User: How can a small helical binder cover a patch where exposed aromatic and leucine side chains sit beside charged and polar ones? My target is Lectin-33A from Drosophila busckii.

Target sequence: MYRFLCFLAILSLFSGLEAGCPPYFSRVGPKCYHVSLEKVNWFVADRRCRAMNATLMVFENETDREHTTDLLIKRDVPFNNDWRDAVWIGGNTLGLPREFVLSNDGGALPFTPWLPGEPNSKDEECIDYFRRAEKFGYNDAPCLSLFPFVCQTKALSKV

Starting 65-residue minibinder: LNIDTSDPRVRRALERLFPELNRRYYAYKALYDAAEAAGDDDRAEAADRIMRSLKKQITAVHLLL

Predicted structure:
């Protein structure tokens, strides 16, 4: 009995070390992020995040976009090869034709920093995020393309 | 197409099917790319037709899960 309780206590100490974030997540403001460099399609990325009790990354505002992008660069997410260096975003048109909505609940995207001229394709029903020239932004993308992904969840209020 | 996704057996079947559909899609994409590189329009079209069907199946399974 007490050996089992001691083991659970040790695991709890390791699992709670990231300032109000789950294991393997890093904090940026009110959110926690898990970065994966594995290239997968949007459907696989979404399921991987849900398995961590998280959702694919979306930006709340411009400040969130800036700070999160700085984290991604520090975590070696590449942004140097135009559309080929993108990450998945937690939005699509799969549930509502031609309307980009949050993939987790179908609500409106809180912030849509589209690259100039995007979205531009009827056949690209998912959202990715990449740098074109000096500007970062959202782009509509084929859901079966293979990109890295980022999971997010809410941070606990205080450590 | 009234599938009962609350049935645990149905959900387990969909969870096993999902990675298989994904694997098959990229296998046919490799065949499509090889046919395109060879200028073999008939083989490219055959692979593309299967890829379109697999995309629809992947999307449908995802929405059920």

Advisor: It has to bury the greasy surface without stranding polar groups. On the binder's first helix, Phe18 lies against target Phe43 and Arg47, Asn22 hydrogen-bonds to target Asn41, and Tyr25 meets target Leu144. Binder Tyr26 rests on target Leu146 and hydrogen-bonds to Asn41 and the Leu144 backbone.

On the second helix, Lys55 meets target Leu144, Ile58 target Phe43 and Leu144, Thr59 target Leu94, and His62 target Trp42, Phe43 and Asp46. All structures and outcomes here come from computation, not experiment.

User: What happens with F18H and I58V?

Advisor: The design ranks far lower, and no reliable bound structure emerges. Both original side chains cover target Phe43, so a more polar ring and a shorter branch may cover it poorly.

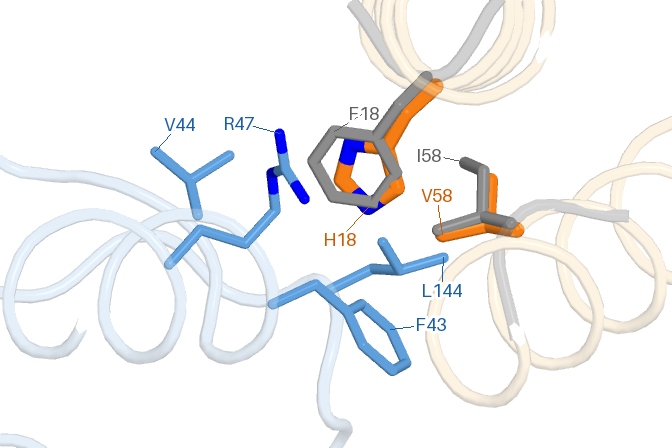
F18H and I58V near target Phe43, Val44, Arg47 and Leu144, with old side chains gray, new ones orange and target residues blue. Here and below, any dashes link polar atoms that lie close in one sampled model; the discussion ignores those that don't recur across predictions.

User: What about F18L with L63M?

Advisor: Predicted affinity is much lower, and the binder's placement is uncertain. Binder Leu63 only grazes target Leu94, so replacing the ring beside target Phe43 is the likelier cause, though neither mutation is isolated.

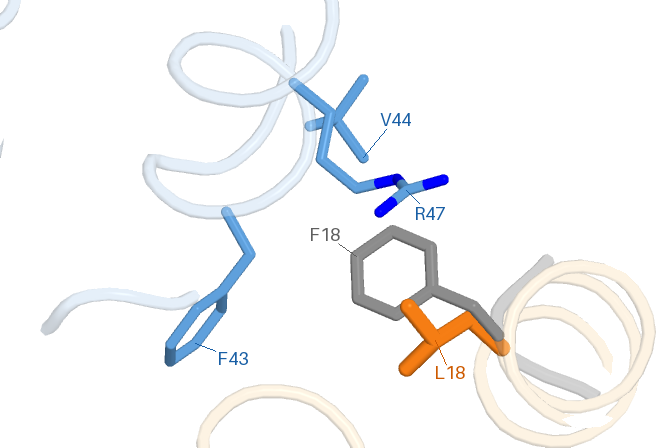
F18L overlaid on the parent's pose, near target Phe43, Val44 and Arg47.

User: And Y26W with H62N?

Advisor: They are expected to hurt badly. The model cannot settle on a complex, but tryptophan lacks Tyr26's hydroxyl, and asparagine offers target Trp42 and Phe43 no ring. Either could matter.

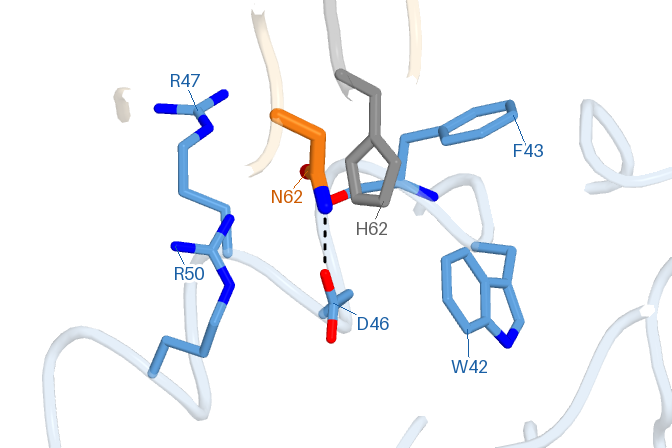
H62N near target Trp42, Phe43 and Asp46.

User: How do H62Q and L63Q fare?

Advisor: This pair is predicted to be very harmful, with no trustworthy pose to inspect. Flexible amides plausibly make poor partners for the target's Trp42, Phe43 and Leu94.

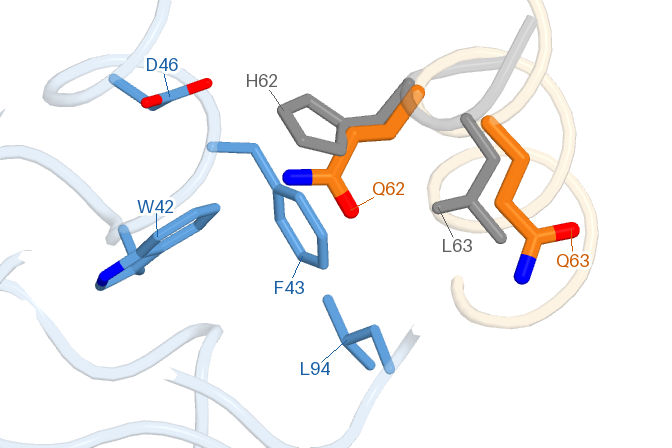
H62Q and L63Q overlaid on the parent's pose, near target Trp42, Phe43, Asp46 and Leu94.

User: What do P19D and H62Y do?

Advisor: They are predicted to improve binding, and this design becomes the parent. Binder Pro19, on the first helix, has no stable contact, whereas Asp19 forms a salt bridge with target Arg47. Tyr62 keeps histidine's contacts, reaches target Arg47 and hydrogen-bonds to Asp46. Charge pairing and the larger ring may both contribute.

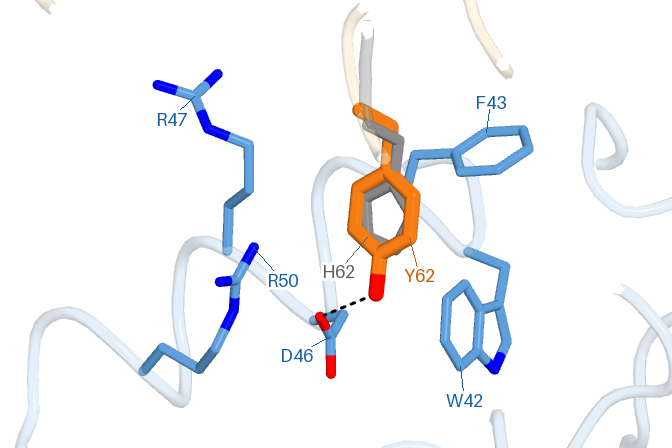
H62Y near target Trp42, Phe43, Asp46 and Arg47.

User: What about N22D with Y62I?

Advisor: The design ranks far below the parent and cannot be placed reliably. Aspartate's side chain cannot donate a hydrogen bond to target Asn41, and isoleucine lacks tyrosine's ring and hydroxyl; both are possible causes.

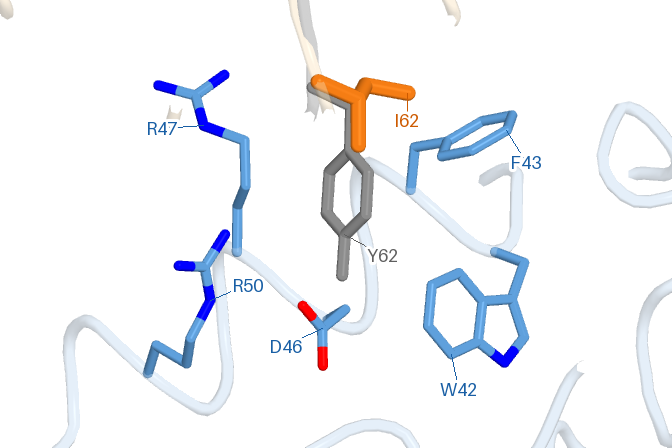
Y62I overlaid on the parent's pose, near target Trp42, Phe43 and Asp46.

User: And F18Y with K55E?

Advisor: They are predicted to impair binding severely. Tyr18 keeps target Phe43 and Arg47 but loses Val44, while Glu55 still meets target Leu144. Elsewhere, binder Ile58 leaves Leu144, and Tyr62 trades target Asp46 for a hydrogen bond to Asn92. New packing on target Asn41 and Gly95 apparently cannot compensate. Repulsion between Glu55 and target Glu125 may contribute.

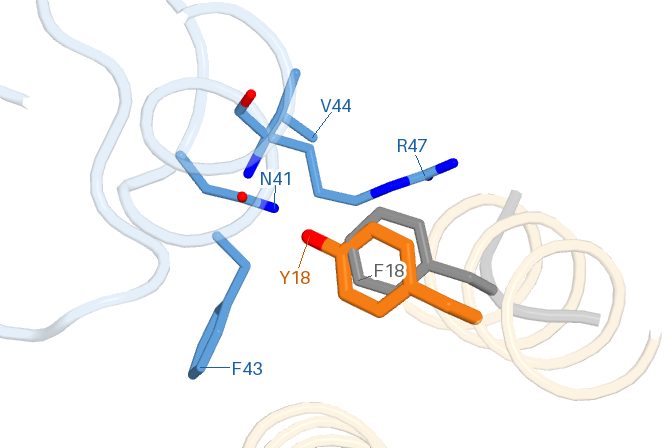
F18Y near target Phe43, Val44 and Arg47.

User: How about E15Y and K55F?

Advisor: Predicted affinity is higher, and both carry forward. On the first helix, Glu15 only skims target Arg47, while Tyr15 lies against it, although binder Phe18 loses that contact. Phe55 keeps lysine's contact with target Leu144 and adds Phe43 and Cys143, suggesting that a nonpolar ring suits this hydrophobic patch. The credit cannot be divided.

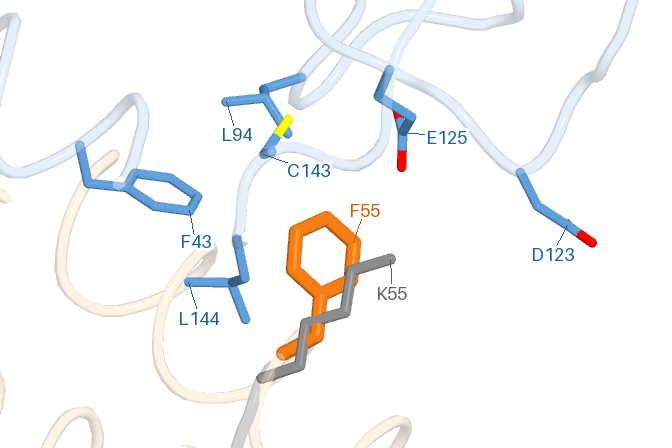
K55F near target Phe43, Cys143 and Leu144.

User: What happens with S6T and Y62H?

Advisor: This design ranks lower. Binder position 6 is in a loop and makes no lasting contact either way. His62 retains target Trp42, Phe43 and Asp46 but loses Leu94 and the hydrogen bond to Asp46. Binder Phe18 regains target Arg47, evidently without making up the difference.

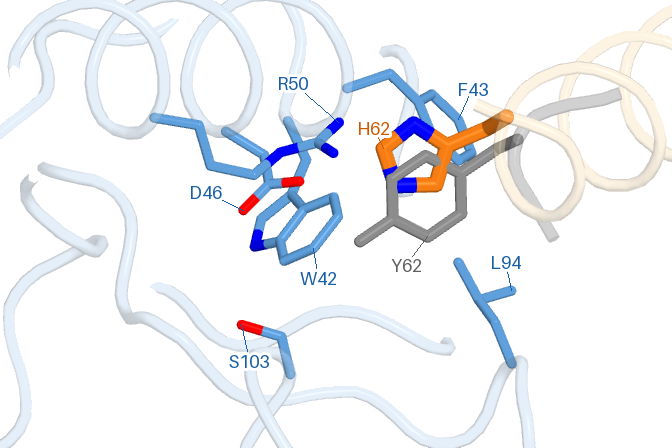
Y62H near target Trp42, Phe43, Asp46 and Leu94.

User: And Y62H with D7N?

Advisor: That is also expected to hurt. Binder loop residue 7 has no stable contact before or after, and His62 loses the same interactions. The shared Y62H therefore probably explains both results.

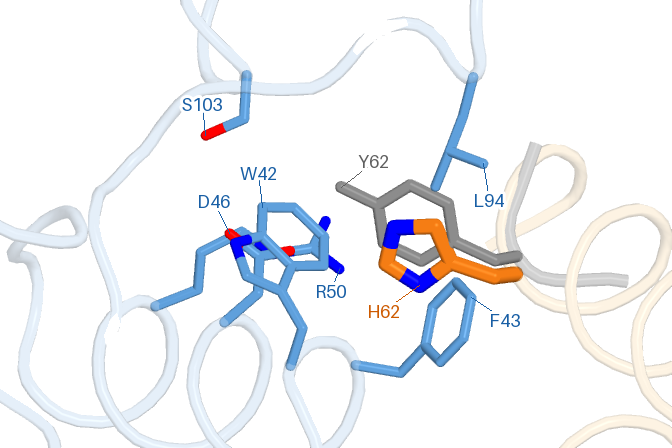
Y62H beside target Trp42, Phe43, Asp46 and Leu94.

User: What do F18M and N22A do?

Advisor: They are predicted to be helpful, giving a new parent. Met18 keeps target Phe43 but loses Val44, and Ala22 gives up the hydrogen bond to target Asn41. Binder Tyr62 also loses target Asp46. However, binder Tyr26 gains packing against target Leu144, and Phe55 against target Leu94 and Glu125. Perhaps flexible methionine and small alanine let the helices settle better.

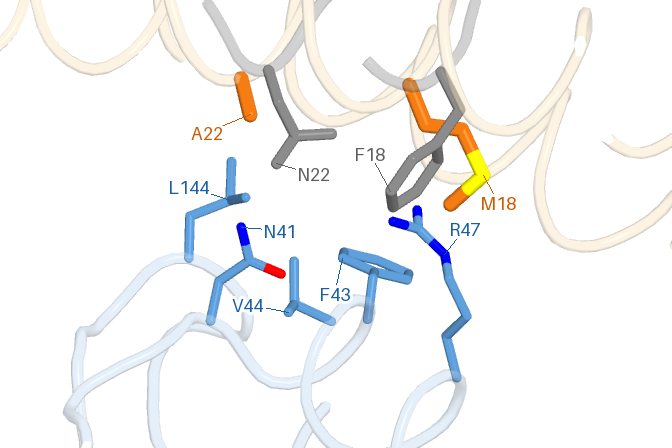
F18M and N22A near target Asn41, Phe43, Val44 and Leu144.

User: How do Y25F and Y62W fare?

Advisor: They are predicted to be harmless, ranking about level, so the parent stays. Phe25 meets target Leu144 as tyrosine does, suggesting the hydroxyl is dispensable. Trp62 keeps target Trp42, Phe43 and Leu94 and adds a hydrogen bond to Asp46, without evident net benefit.

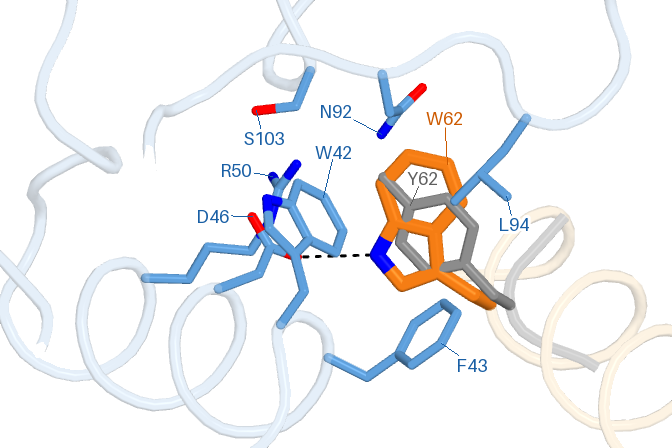
Y62W near target Trp42, Phe43, Asp46 and Leu94.

User: What about Y26L with F55Y?

Advisor: Predicted affinity is lower. Leu26 loses the hydrogen bonds to target Asn41 and the Leu144 backbone, and hardly reaches Leu146. Tyr55 hydrogen-bonds to target Glu125 but leaves Phe43 and Leu94. Losses at either position could outweigh that bond.

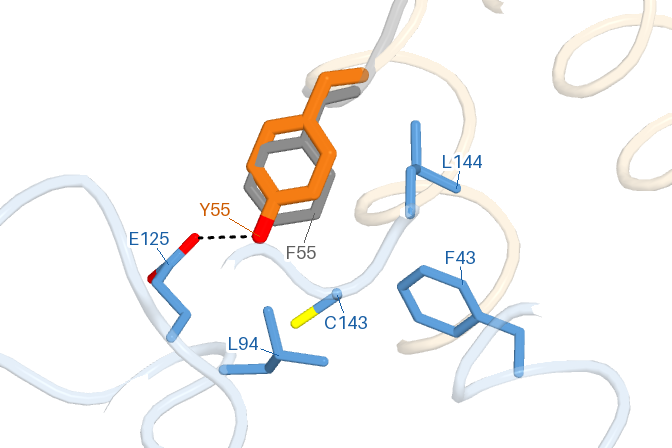
F55Y near target Phe43, Leu94, Glu125 and Leu144.

User: And Y15K with A22Q?

Advisor: The pair is predicted to impair binding. Lys15 only brushes target Arg47, putting a like charge where a ring lay. Gln22 restores a hydrogen bond to target Asn41, but binder Met18 loses target Phe43, so the longer side chain may disturb nearby packing.

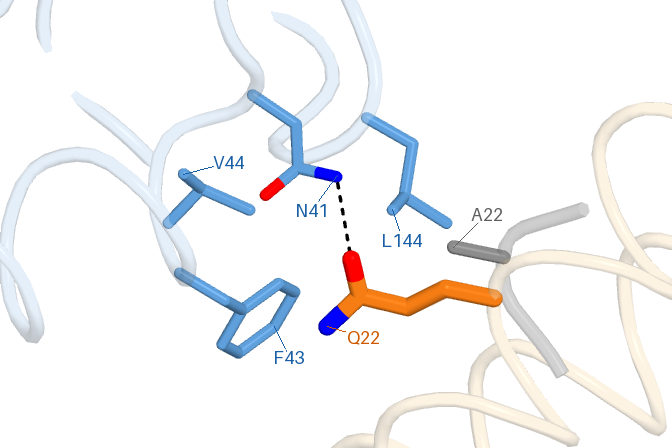
A22Q near target Asn41, Phe43 and Leu144.

User: How about M18W and L63F?

Advisor: The design ranks lower. Trp18 adds target Val44 to Phe43, Phe63 presses on target Leu94 and Gly95, which leucine only skims, and Tyr62 regains its bond to target Asp46. Binder Phe55 loses target Glu125, but these contacts do not clearly explain the drop.

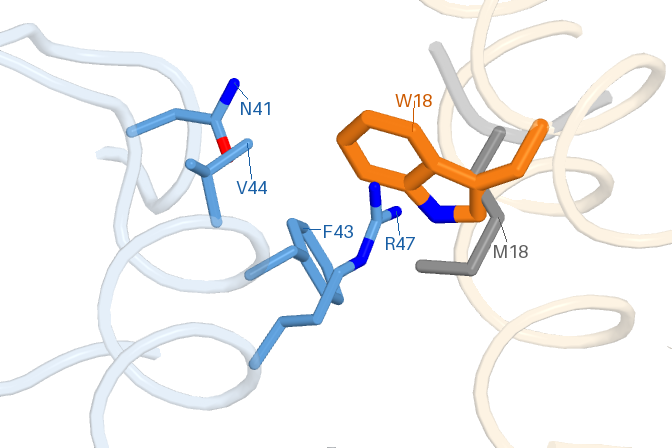
M18W near target Phe43 and Val44.

User: What happens with A22N and L63P?

Advisor: They are expected to hurt greatly, leaving no dependable pose. Both replaced residues touch the target only lightly. Earlier parents accommodate Asn22, so I suspect proline, which lacks a backbone NH and may distort the second helix's end.

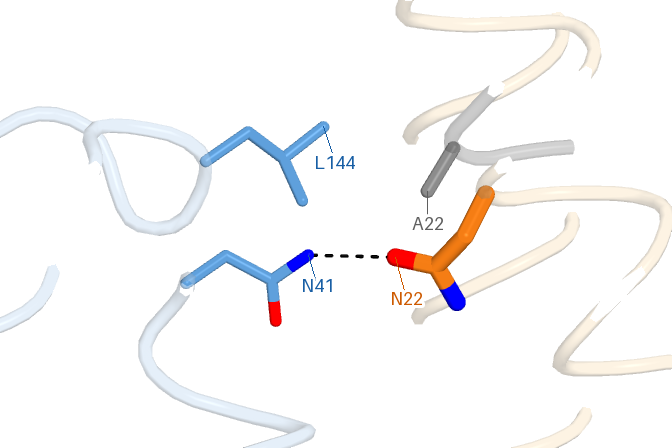
A22N near target Asn41 and Leu144.

User: And D19Y with F55W?

Advisor: Predicted affinity is far lower, and the bound arrangement is unresolved. Tyrosine cannot keep the salt bridge to target Arg47, and tryptophan may be too bulky among target Phe43, Leu94 and Leu144.

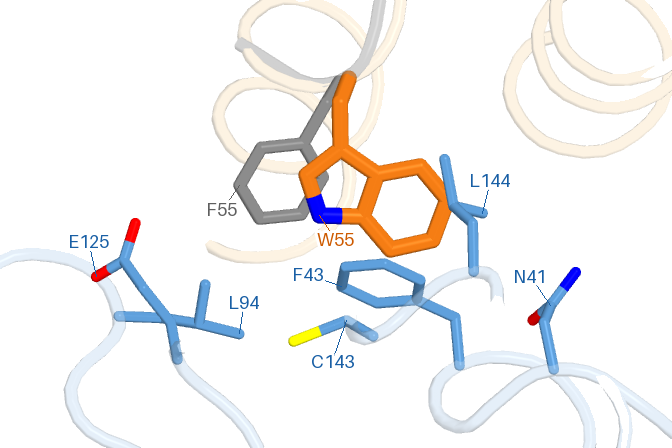
F55W overlaid on the parent's pose, near target Phe43, Leu94 and Leu144.

User: What do D19Q and Y26E do?

Advisor: They are predicted to be very harmful. Gln19 loses the salt bridge to target Arg47. Glu26 loses tyrosine's hydrogen bonds and scarcely reaches target Leu144 and Leu146, while binder Phe55 leaves target Leu94 and Glu125. Lost charge pairing and lost packing probably both count.

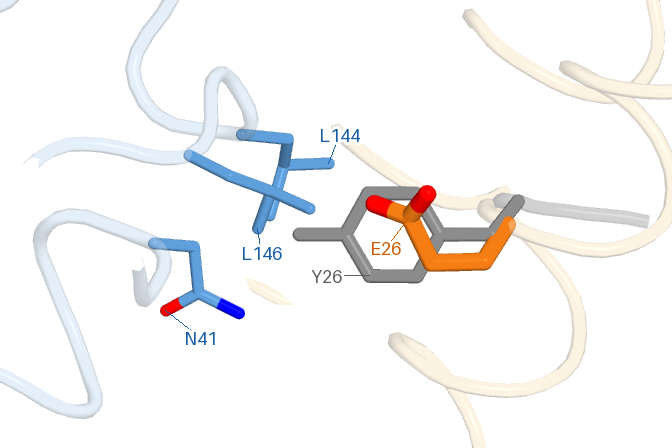
Y26E near target Asn41, Leu144 and Leu146.

User: Which design is best overall?

Advisor: The one carrying E15Y, F18M, P19D, N22A, K55F and H62Y. It ranks far higher than the start, and its interface is predicted with confidence.

Final sequence: LNIDTSDPRVRRALYRLMDELARRYYAYKALYDAAEAAGDDDRAEAADRIMRSLFKQITAVYLLL

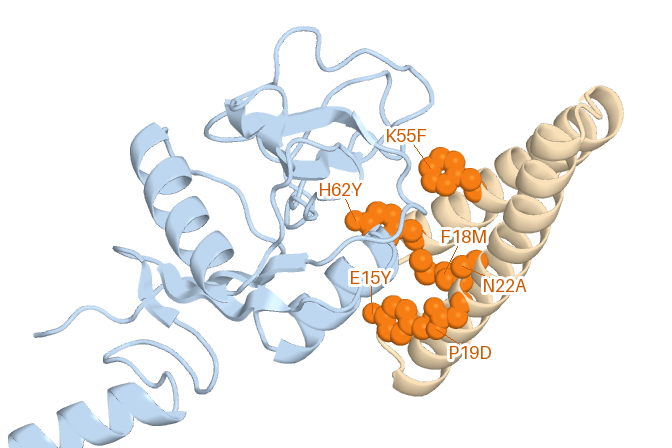
The final complex, with the target pale blue, the binder pale orange and side chains that differ from the start as orange spheres.

User: What does this target want from a binder?

Advisor: The predictions favor hydrophobic cover for target Phe43, Leu94 and Leu144, supplied by the binder's Phe55 with Met18, Ile58, Thr59 and a ring at 25. They favor tyrosine at 62 against target Trp42 and Phe43, with tryptophan apparently tolerated. Around that core, they favor Tyr26 bonding to target Asn41 and the Leu144 backbone, Asp19 and Tyr15 engaging target Arg47, and a small residue at 22.

They disfavor smaller side chains at binder positions 26 and 62, charge at 55, losing the acid at 19, and proline at 63. Position 18 seems sensitive to shape, since designs with histidine, leucine, tyrosine or tryptophan there all rank lower. Because the mutations come in pairs, these single-position preferences remain inferences.